Reading mutations in a nanobody against a Chryseobacterium cupin

The target, a cupin domain-containing protein from Chryseobacterium (possibly one domain of it): MGKSYLAPLTSNKDVNVPLSNVTFEPGCRNNWHSHTGGQLLIVVGGEGLYQERGKPVRRLKPGDIVEIAPNVEHWHGATADNWFSHLATNGNPQTNQNIWLEAVSDEEFAEANKK

The starting binder, a nanobody: QVQLQESGGGLVQAGGSLRLSCAVSGIIFSEASLYWYRQAPGKQRELVAIITRRGYRNYADSAKGRFTISRDNTKNTVYLQMDNLKPEDTAVYYCNARRLRDQYWGQGTQVTVSS

The site on the target comprises strand residues Trp32, Ser34, Glu52 and Ile99 to Glu102, the loop stretches Arg53 to Lys55 and Asn71 to Glu73, and Glu108 in a helix. Numbering runs sequentially along each chain, without an antibody scheme.

Every structure and outcome here is computed, and no binding has been measured. Each mutant is made from the best binder so far, called the incumbent, and compared with it.

Mutant 1. Q: Compare the p.Tyr35Phe and p.Tyr56Phe double mutant with the incumbent: which is predicted to bind more tightly? A: The incumbent, by far. Binder Tyr35 in CDR1 hydrogen-bonds to target Glu73, while Tyr56 in CDR2 rests against target Leu101 and Glu102. Phenylalanine keeps each ring but drops its hydroxyl, and the mutant cannot be placed reliably. Losing the Glu73 bond is a plausible cause, though the mutations are not separated.

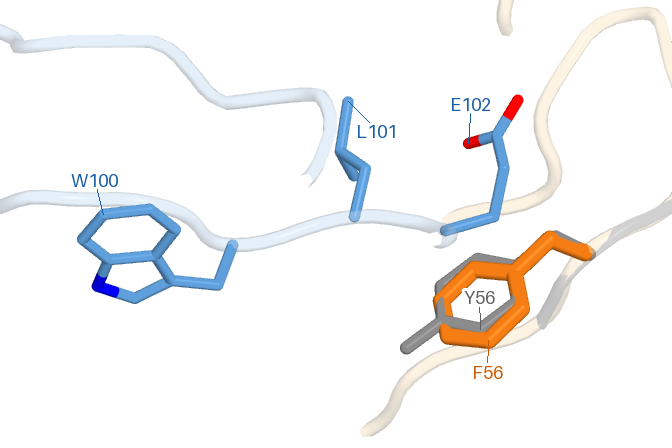
The p.Tyr56Phe mutation, overlaid on the incumbent's pose near target Trp100, Leu101 and Glu102, with the old side chain gray, the new one orange and target residues blue. Dashes in these pictures mark polar contacts in a single prediction; only those that persist from model to model count as bonds in the text.

Mutant 2. Q: What does p.Ile50Phe do to the binder's predicted affinity? A: It lowers it sharply. Binder Ile50 in CDR2 makes a hydrophobic contact with target Leu101. Phenylalanine is also hydrophobic, yet no dependable binding arrangement emerges, which suggests that its larger, flat ring does not fit the space.

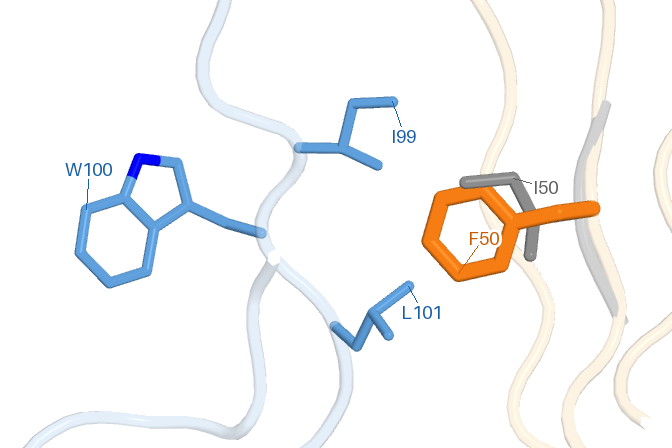
The p.Ile50Phe mutation, overlaid on the incumbent's pose near target Ile99, Trp100 and Leu101.

Mutant 3. Q: Does the p.Arg98Leu mutant gain or lose predicted affinity? A: It loses a great deal. Binder Arg98 in CDR3 lies against target Asn71 and hydrogen-bonds to its backbone. Leucine is shorter and has no side-chain donor, which may be why the mutant's position on the target becomes uncertain.

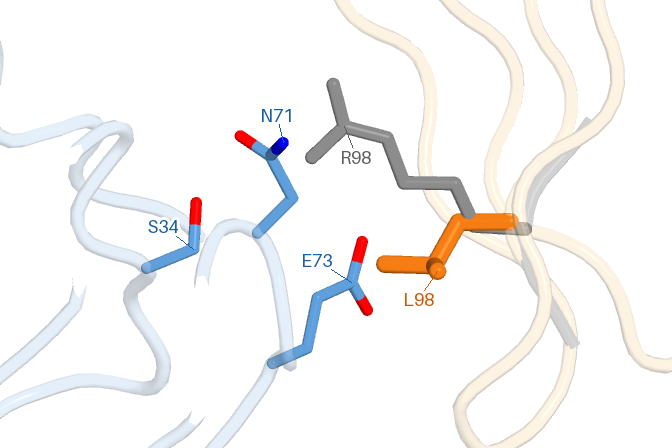
The p.Arg98Leu mutation, with target Ser34, Asn71 and Glu73.

Mutant 4. Q: If p.Arg98Thr and p.Leu100Ile are made together, would you expect a stronger or weaker binder? A: Much weaker, by prediction. Binder Leu100 in CDR3 leans on target Gly54 and Lys55, and isoleucine moves its branch closer to the backbone. Threonine can donate a hydrogen bond, but probably cannot reach target Asn71 as Arg98 does. The modelled complex is unreliable, and either mutation could be responsible.

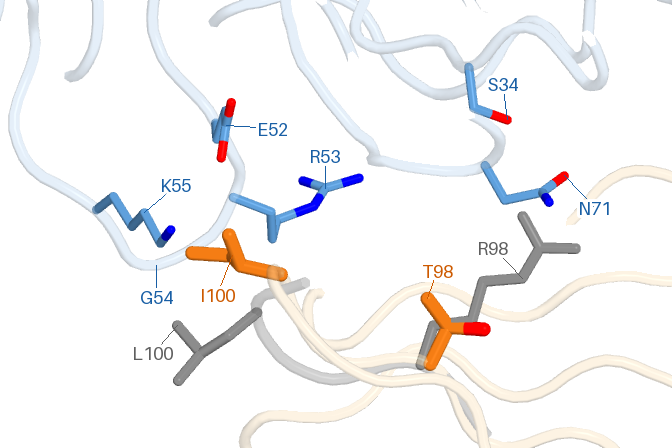
The p.Arg98Thr and p.Leu100Ile mutations, overlaid on the incumbent's pose near target Ser34, Gly54, Lys55 and Asn71.

Mutant 5. Q: How should p.Arg101Ser rank against the incumbent in predicted binding? A: Far below it. Binder Arg101 in CDR3 forms a salt bridge with target Glu52 while sitting near the like-charged target Lys55. Small, neutral serine can keep neither the attraction nor the repulsion, and the mutant finds no convincing fit. The salt bridge appears to be worth more than the repulsion costs.

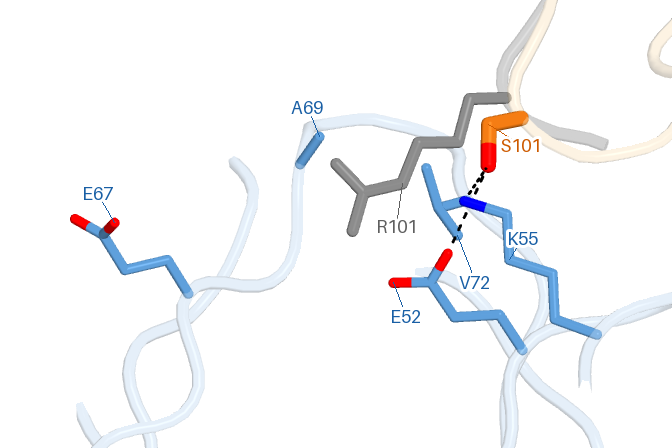
The p.Arg101Ser mutation, with target Glu52, Lys55 and Val72.

Mutant 6. Q: Compare the p.Ser30Lys and p.Asn58Arg double mutant with the incumbent: which is predicted to bind more tightly? A: The mutant, which becomes the incumbent with both mutations. Binder position 30 in CDR1 has no persistent target contact as serine or lysine. In CDR2, binder Arg58 keeps the hydrogen bond that asparagine makes to the backbone of target Trp100. Elsewhere, binder Arg53 comes to rest against the target's own Arg53. That contact may help, but the mutated residues gain no partners, and neither can be credited alone.

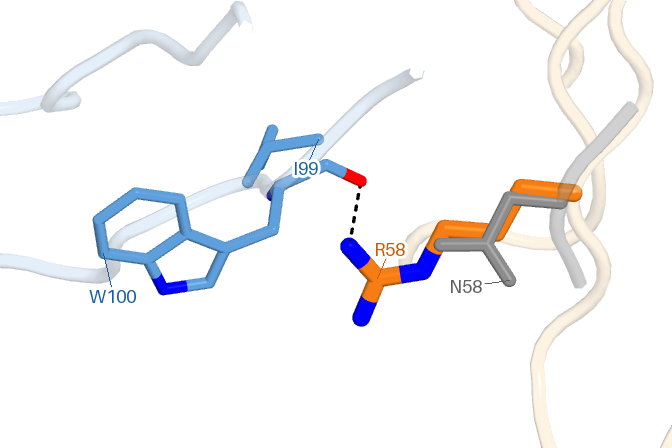
The p.Asn58Arg mutation, with target Ile99 and Trp100.

Mutant 7. Q: What does p.Arg98Tyr do to predicted affinity? A: It lowers it greatly. In this incumbent, binder Arg98 hydrogen-bonds to target Ser34 as well as the Asn71 backbone. With tyrosine, no trustworthy complex results. Like leucine and threonine, it lacks arginine's charge and flexible reach, which seem to suit this polar patch.

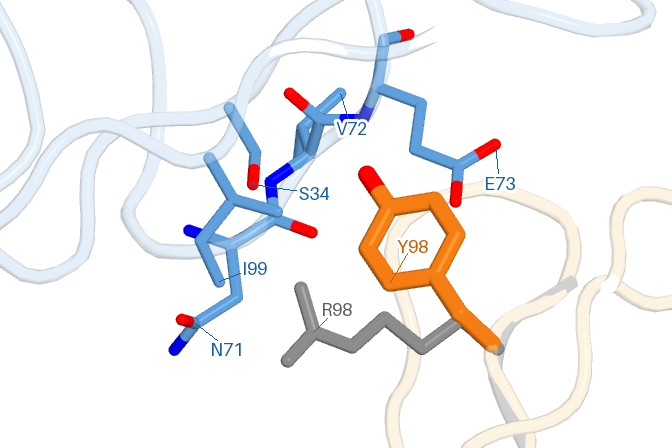
The p.Arg98Tyr mutation, overlaid on the incumbent's pose near target Ser34, Asn71 and Glu73.

Mutant 8. Q: Does the p.Ser33Ile mutant gain or lose predicted affinity? A: It loses heavily. Binder Ser33 in CDR1 hydrogen-bonds to target Glu73, as Tyr35 does. Isoleucine replaces the hydroxyl with hydrocarbon bulk, and the binder no longer settles clearly on the site. Crowding a carboxylate while removing its partner is a likely explanation.

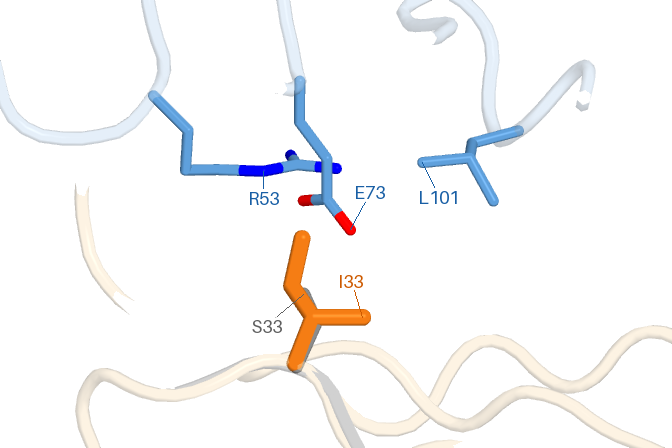
The p.Ser33Ile mutation, overlaid on the incumbent's pose near target Arg53, Glu73 and Leu101.

Mutant 9. Q: If p.Ile50Met is made, would you expect a stronger or weaker binder? A: The prediction is much weaker. Methionine is hydrophobic and close to isoleucine in volume, but it is unbranched and more flexible, and the mutant's placement is doubtful. Together with the phenylalanine result, this suggests that the contact with target Leu101 depends on shape.

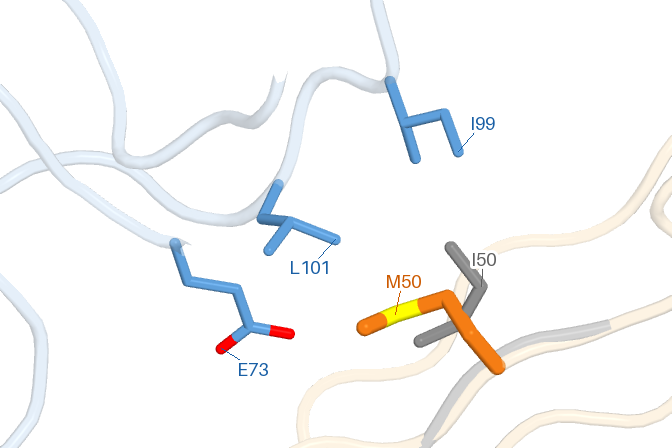
The p.Ile50Met mutation, overlaid on the incumbent's pose near target Glu73, Ile99 and Leu101.

Mutant 10. Q: How should p.Ile50Arg combined with p.Arg101Ser rank against the incumbent in predicted binding? A: Far below it. One mutation puts a charge where binder Ile50 meets hydrophobic target Leu101. The other removes the arginine that pairs with target Glu52 and now also touches target Val72. No reliable complex forms. Since p.Arg101Ser is already costly alone, this says little about arginine at position 50.

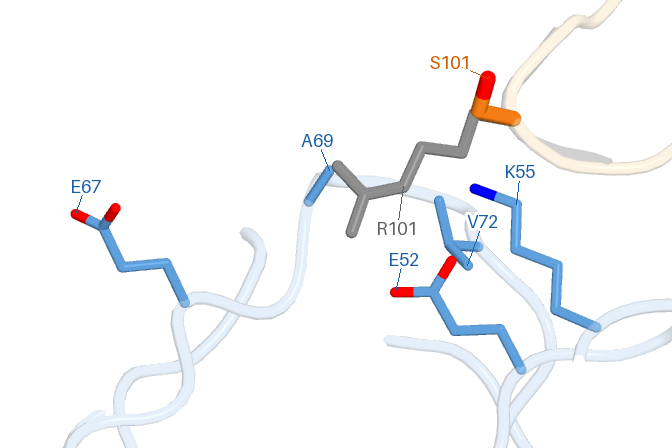
The p.Arg101Ser mutation, overlaid on the incumbent's pose near target Glu52, Lys55 and Val72.

Mutant 11. Q: Compare the p.Arg53His and p.Tyr56Asn double mutant with the incumbent: which is predicted to bind more tightly? A: The incumbent, by a wide margin. Both mutations shorten CDR2 side chains, one lying against target Arg53 and the other across target Leu101 and Glu102. The mutant's orientation is unresolved. Asparagine probably covers the strand less well than tyrosine, but its effect cannot be separated from that of histidine.

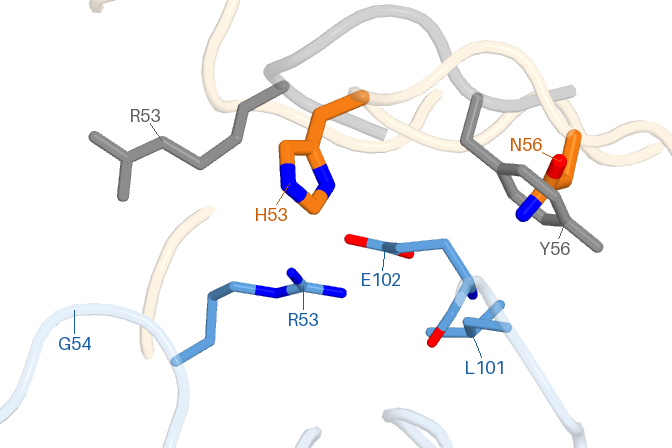
The p.Arg53His and p.Tyr56Asn mutations, with target Arg53, Gly54, Leu101 and Glu102.

Mutant 12. Q: What does p.Ile50Ser do to predicted affinity? A: It lowers it steeply. Small, polar serine offers target Leu101 little hydrophobic surface, and the mutant cannot be located with confidence. Larger, similar-sized and smaller replacements all fare badly, pointing to a close fit for isoleucine.

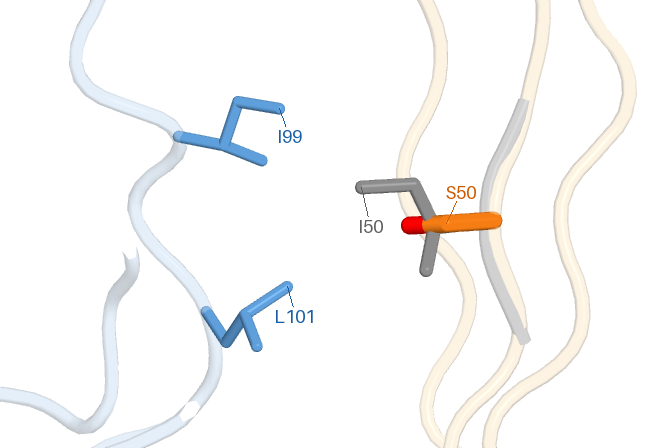
The p.Ile50Ser mutation, overlaid on the incumbent's pose near target Ile99 and Leu101.

Mutant 13. Q: Does the p.Arg53Leu mutant gain or lose predicted affinity? A: It gains, and becomes the incumbent. Binder Leu53 in CDR2 keeps the contact with target Arg53 without setting one positive charge against another, a plausible benefit. Neighboring binder Thr52 gains contact with target Leu101 and Glu102. The improvement comes even though binder Arg54 moves near the like-charged target Arg53 and binder Arg98 loses its bond to the target Asn71 backbone.

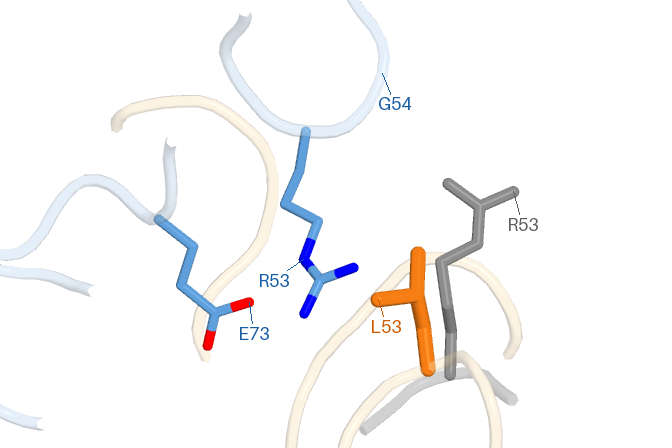
The p.Arg53Leu mutation, with target Arg53, Gly54 and Glu73.

Mutant 14. Q: If p.Tyr35Phe and p.Arg101Tyr are made together, would you expect a stronger or weaker binder? A: Far weaker, as modelled. Binder Tyr35 now touches target Ile99 besides bonding to Glu73, and phenylalanine could preserve only the nonpolar contact. Tyrosine at binder position 101 cannot form the salt bridge with target Glu52. No credible arrangement emerges, and either loss might account for it.

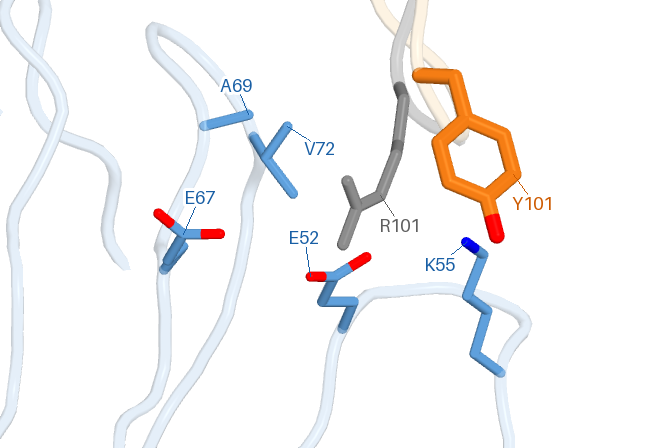
The p.Arg101Tyr mutation, overlaid on the incumbent's pose near target Glu52, Lys55 and Val72.

Mutant 15. Q: How should p.Thr52Asn combined with p.Arg54Gly rank against the incumbent in predicted binding? A: Far below it. In CDR2, binder Thr52 sits against target Leu101 and Glu102, while binder Arg54, though near target Arg53, touches target Glu108 and forms a salt bridge with it. Asparagine is more polar than threonine, and glycine gives up the bridge and may loosen the loop. The mutant's placement is uncertain, and the blame cannot be divided.

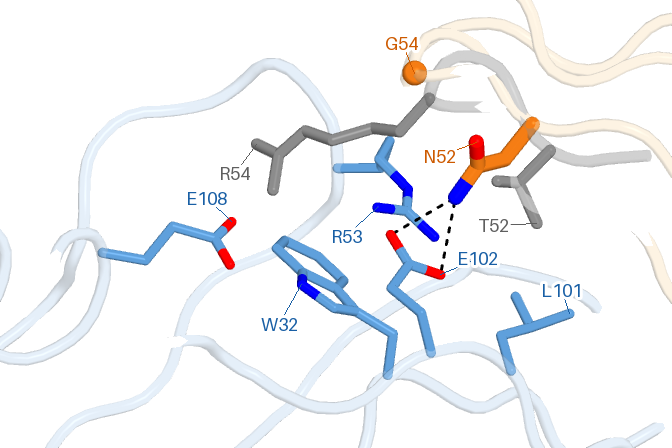
The p.Thr52Asn and p.Arg54Gly mutations, with target Arg53, Leu101, Glu102 and Glu108.

Mutant 16. Q: Compare the p.Arg101Glu and p.Gln103Glu double mutant with the incumbent: which is predicted to bind more tightly? A: The incumbent, by a long way. Glutamate at binder position 101 might attract target Lys55, but would face target Glu52 with a like charge. The other mutation adds a charge where binder Gln103 in CDR3 touches target Asn71. No dependable complex results. Losing the salt bridge fits every replacement of Arg101, though p.Gln103Glu may contribute.

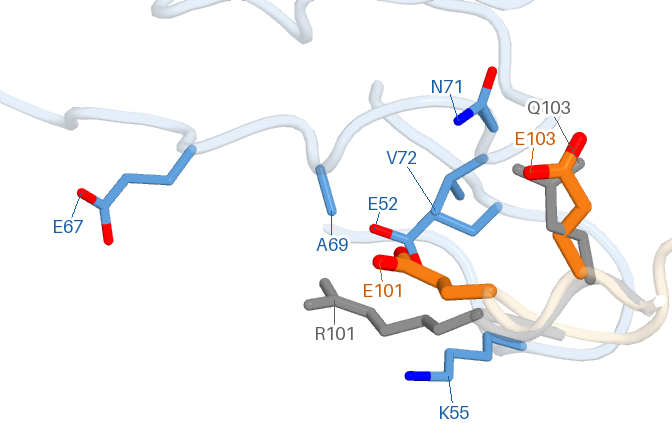
The p.Arg101Glu and p.Gln103Glu mutations, overlaid on the incumbent's pose near target Glu52, Lys55, Asn71 and Val72.

Mutant 17. Q: What does p.Tyr56His do to predicted affinity? A: It lowers it markedly. Binder His56 still touches target Glu102 but loses tyrosine's contact with target Leu101. Binder Arg58 gains a hydrogen bond to the Leu101 backbone, which evidently does not compensate. The smaller, more polar ring seems to cover this strand poorly.

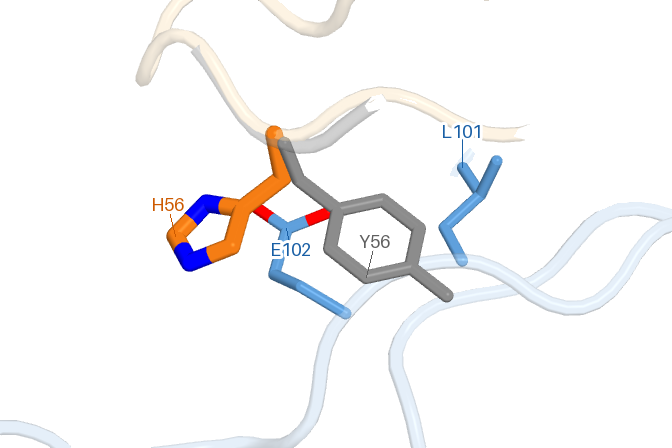
The p.Tyr56His mutation, with target Leu101 and Glu102.

The best design overall is mutant 13, carrying p.Ser30Lys, p.Arg53Leu and p.Asn58Arg. It is predicted to bind far better than the starting nanobody, with moderate confidence in its modelled interface.

Its sequence: QVQLQESGGGLVQAGGSLRLSCAVSGIIFKEASLYWYRQAPGKQRELVAIITLRGYRRYADSAKGRFTISRDNTKNTVYLQMDNLKPEDTAVYYCNARRLRDQYWGQGTQVTVSS

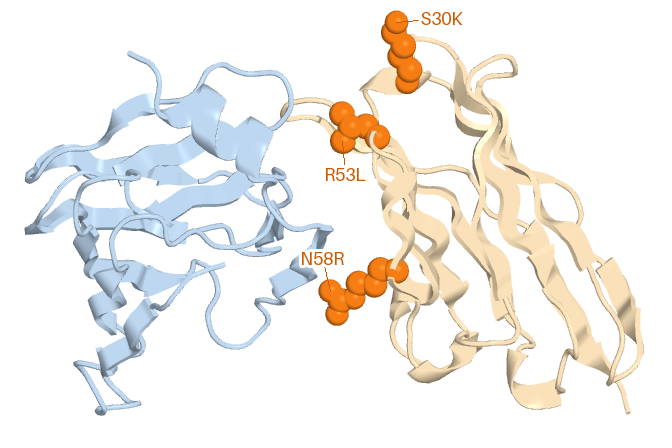
The whole final complex, with the target pale blue, the binder pale orange and side chains that differ from the start as orange spheres.

What does this target want from a binder? Along its Ile99 to Glu102 strand, the predictions favor closely fitted cover: binder Ile50 against target Leu101, with Tyr56 and Thr52 spanning target Leu101 and Glu102. Binder Arg58 supplies a hydrogen bond to the target Trp100 backbone. Beside target Arg53, they favor leucine over arginine at binder position 53.

At the target's acidic residues, the predictions favor hydroxyls from binder Ser33 and Tyr35 for Glu73, and positive charges from binder Arg101 for Glu52 and Arg54 for Glu108. The evidence is firmest for Ser33 and Arg101, since Tyr35, Thr52 and Arg54 change only in double mutants. Binder Leu100 and Gln103 add contacts with target Gly54 and Asn71, respectively. Binder Arg98 tolerates none of the replacements tried in earlier incumbents, although it has no steady target contact in the final design.

The predictions argue against reshaping Ile50, shrinking the Tyr56 ring, replacing the hydroxyls that face target Glu73 with hydrocarbon, or giving up a salt bridge to escape a nearby like charge.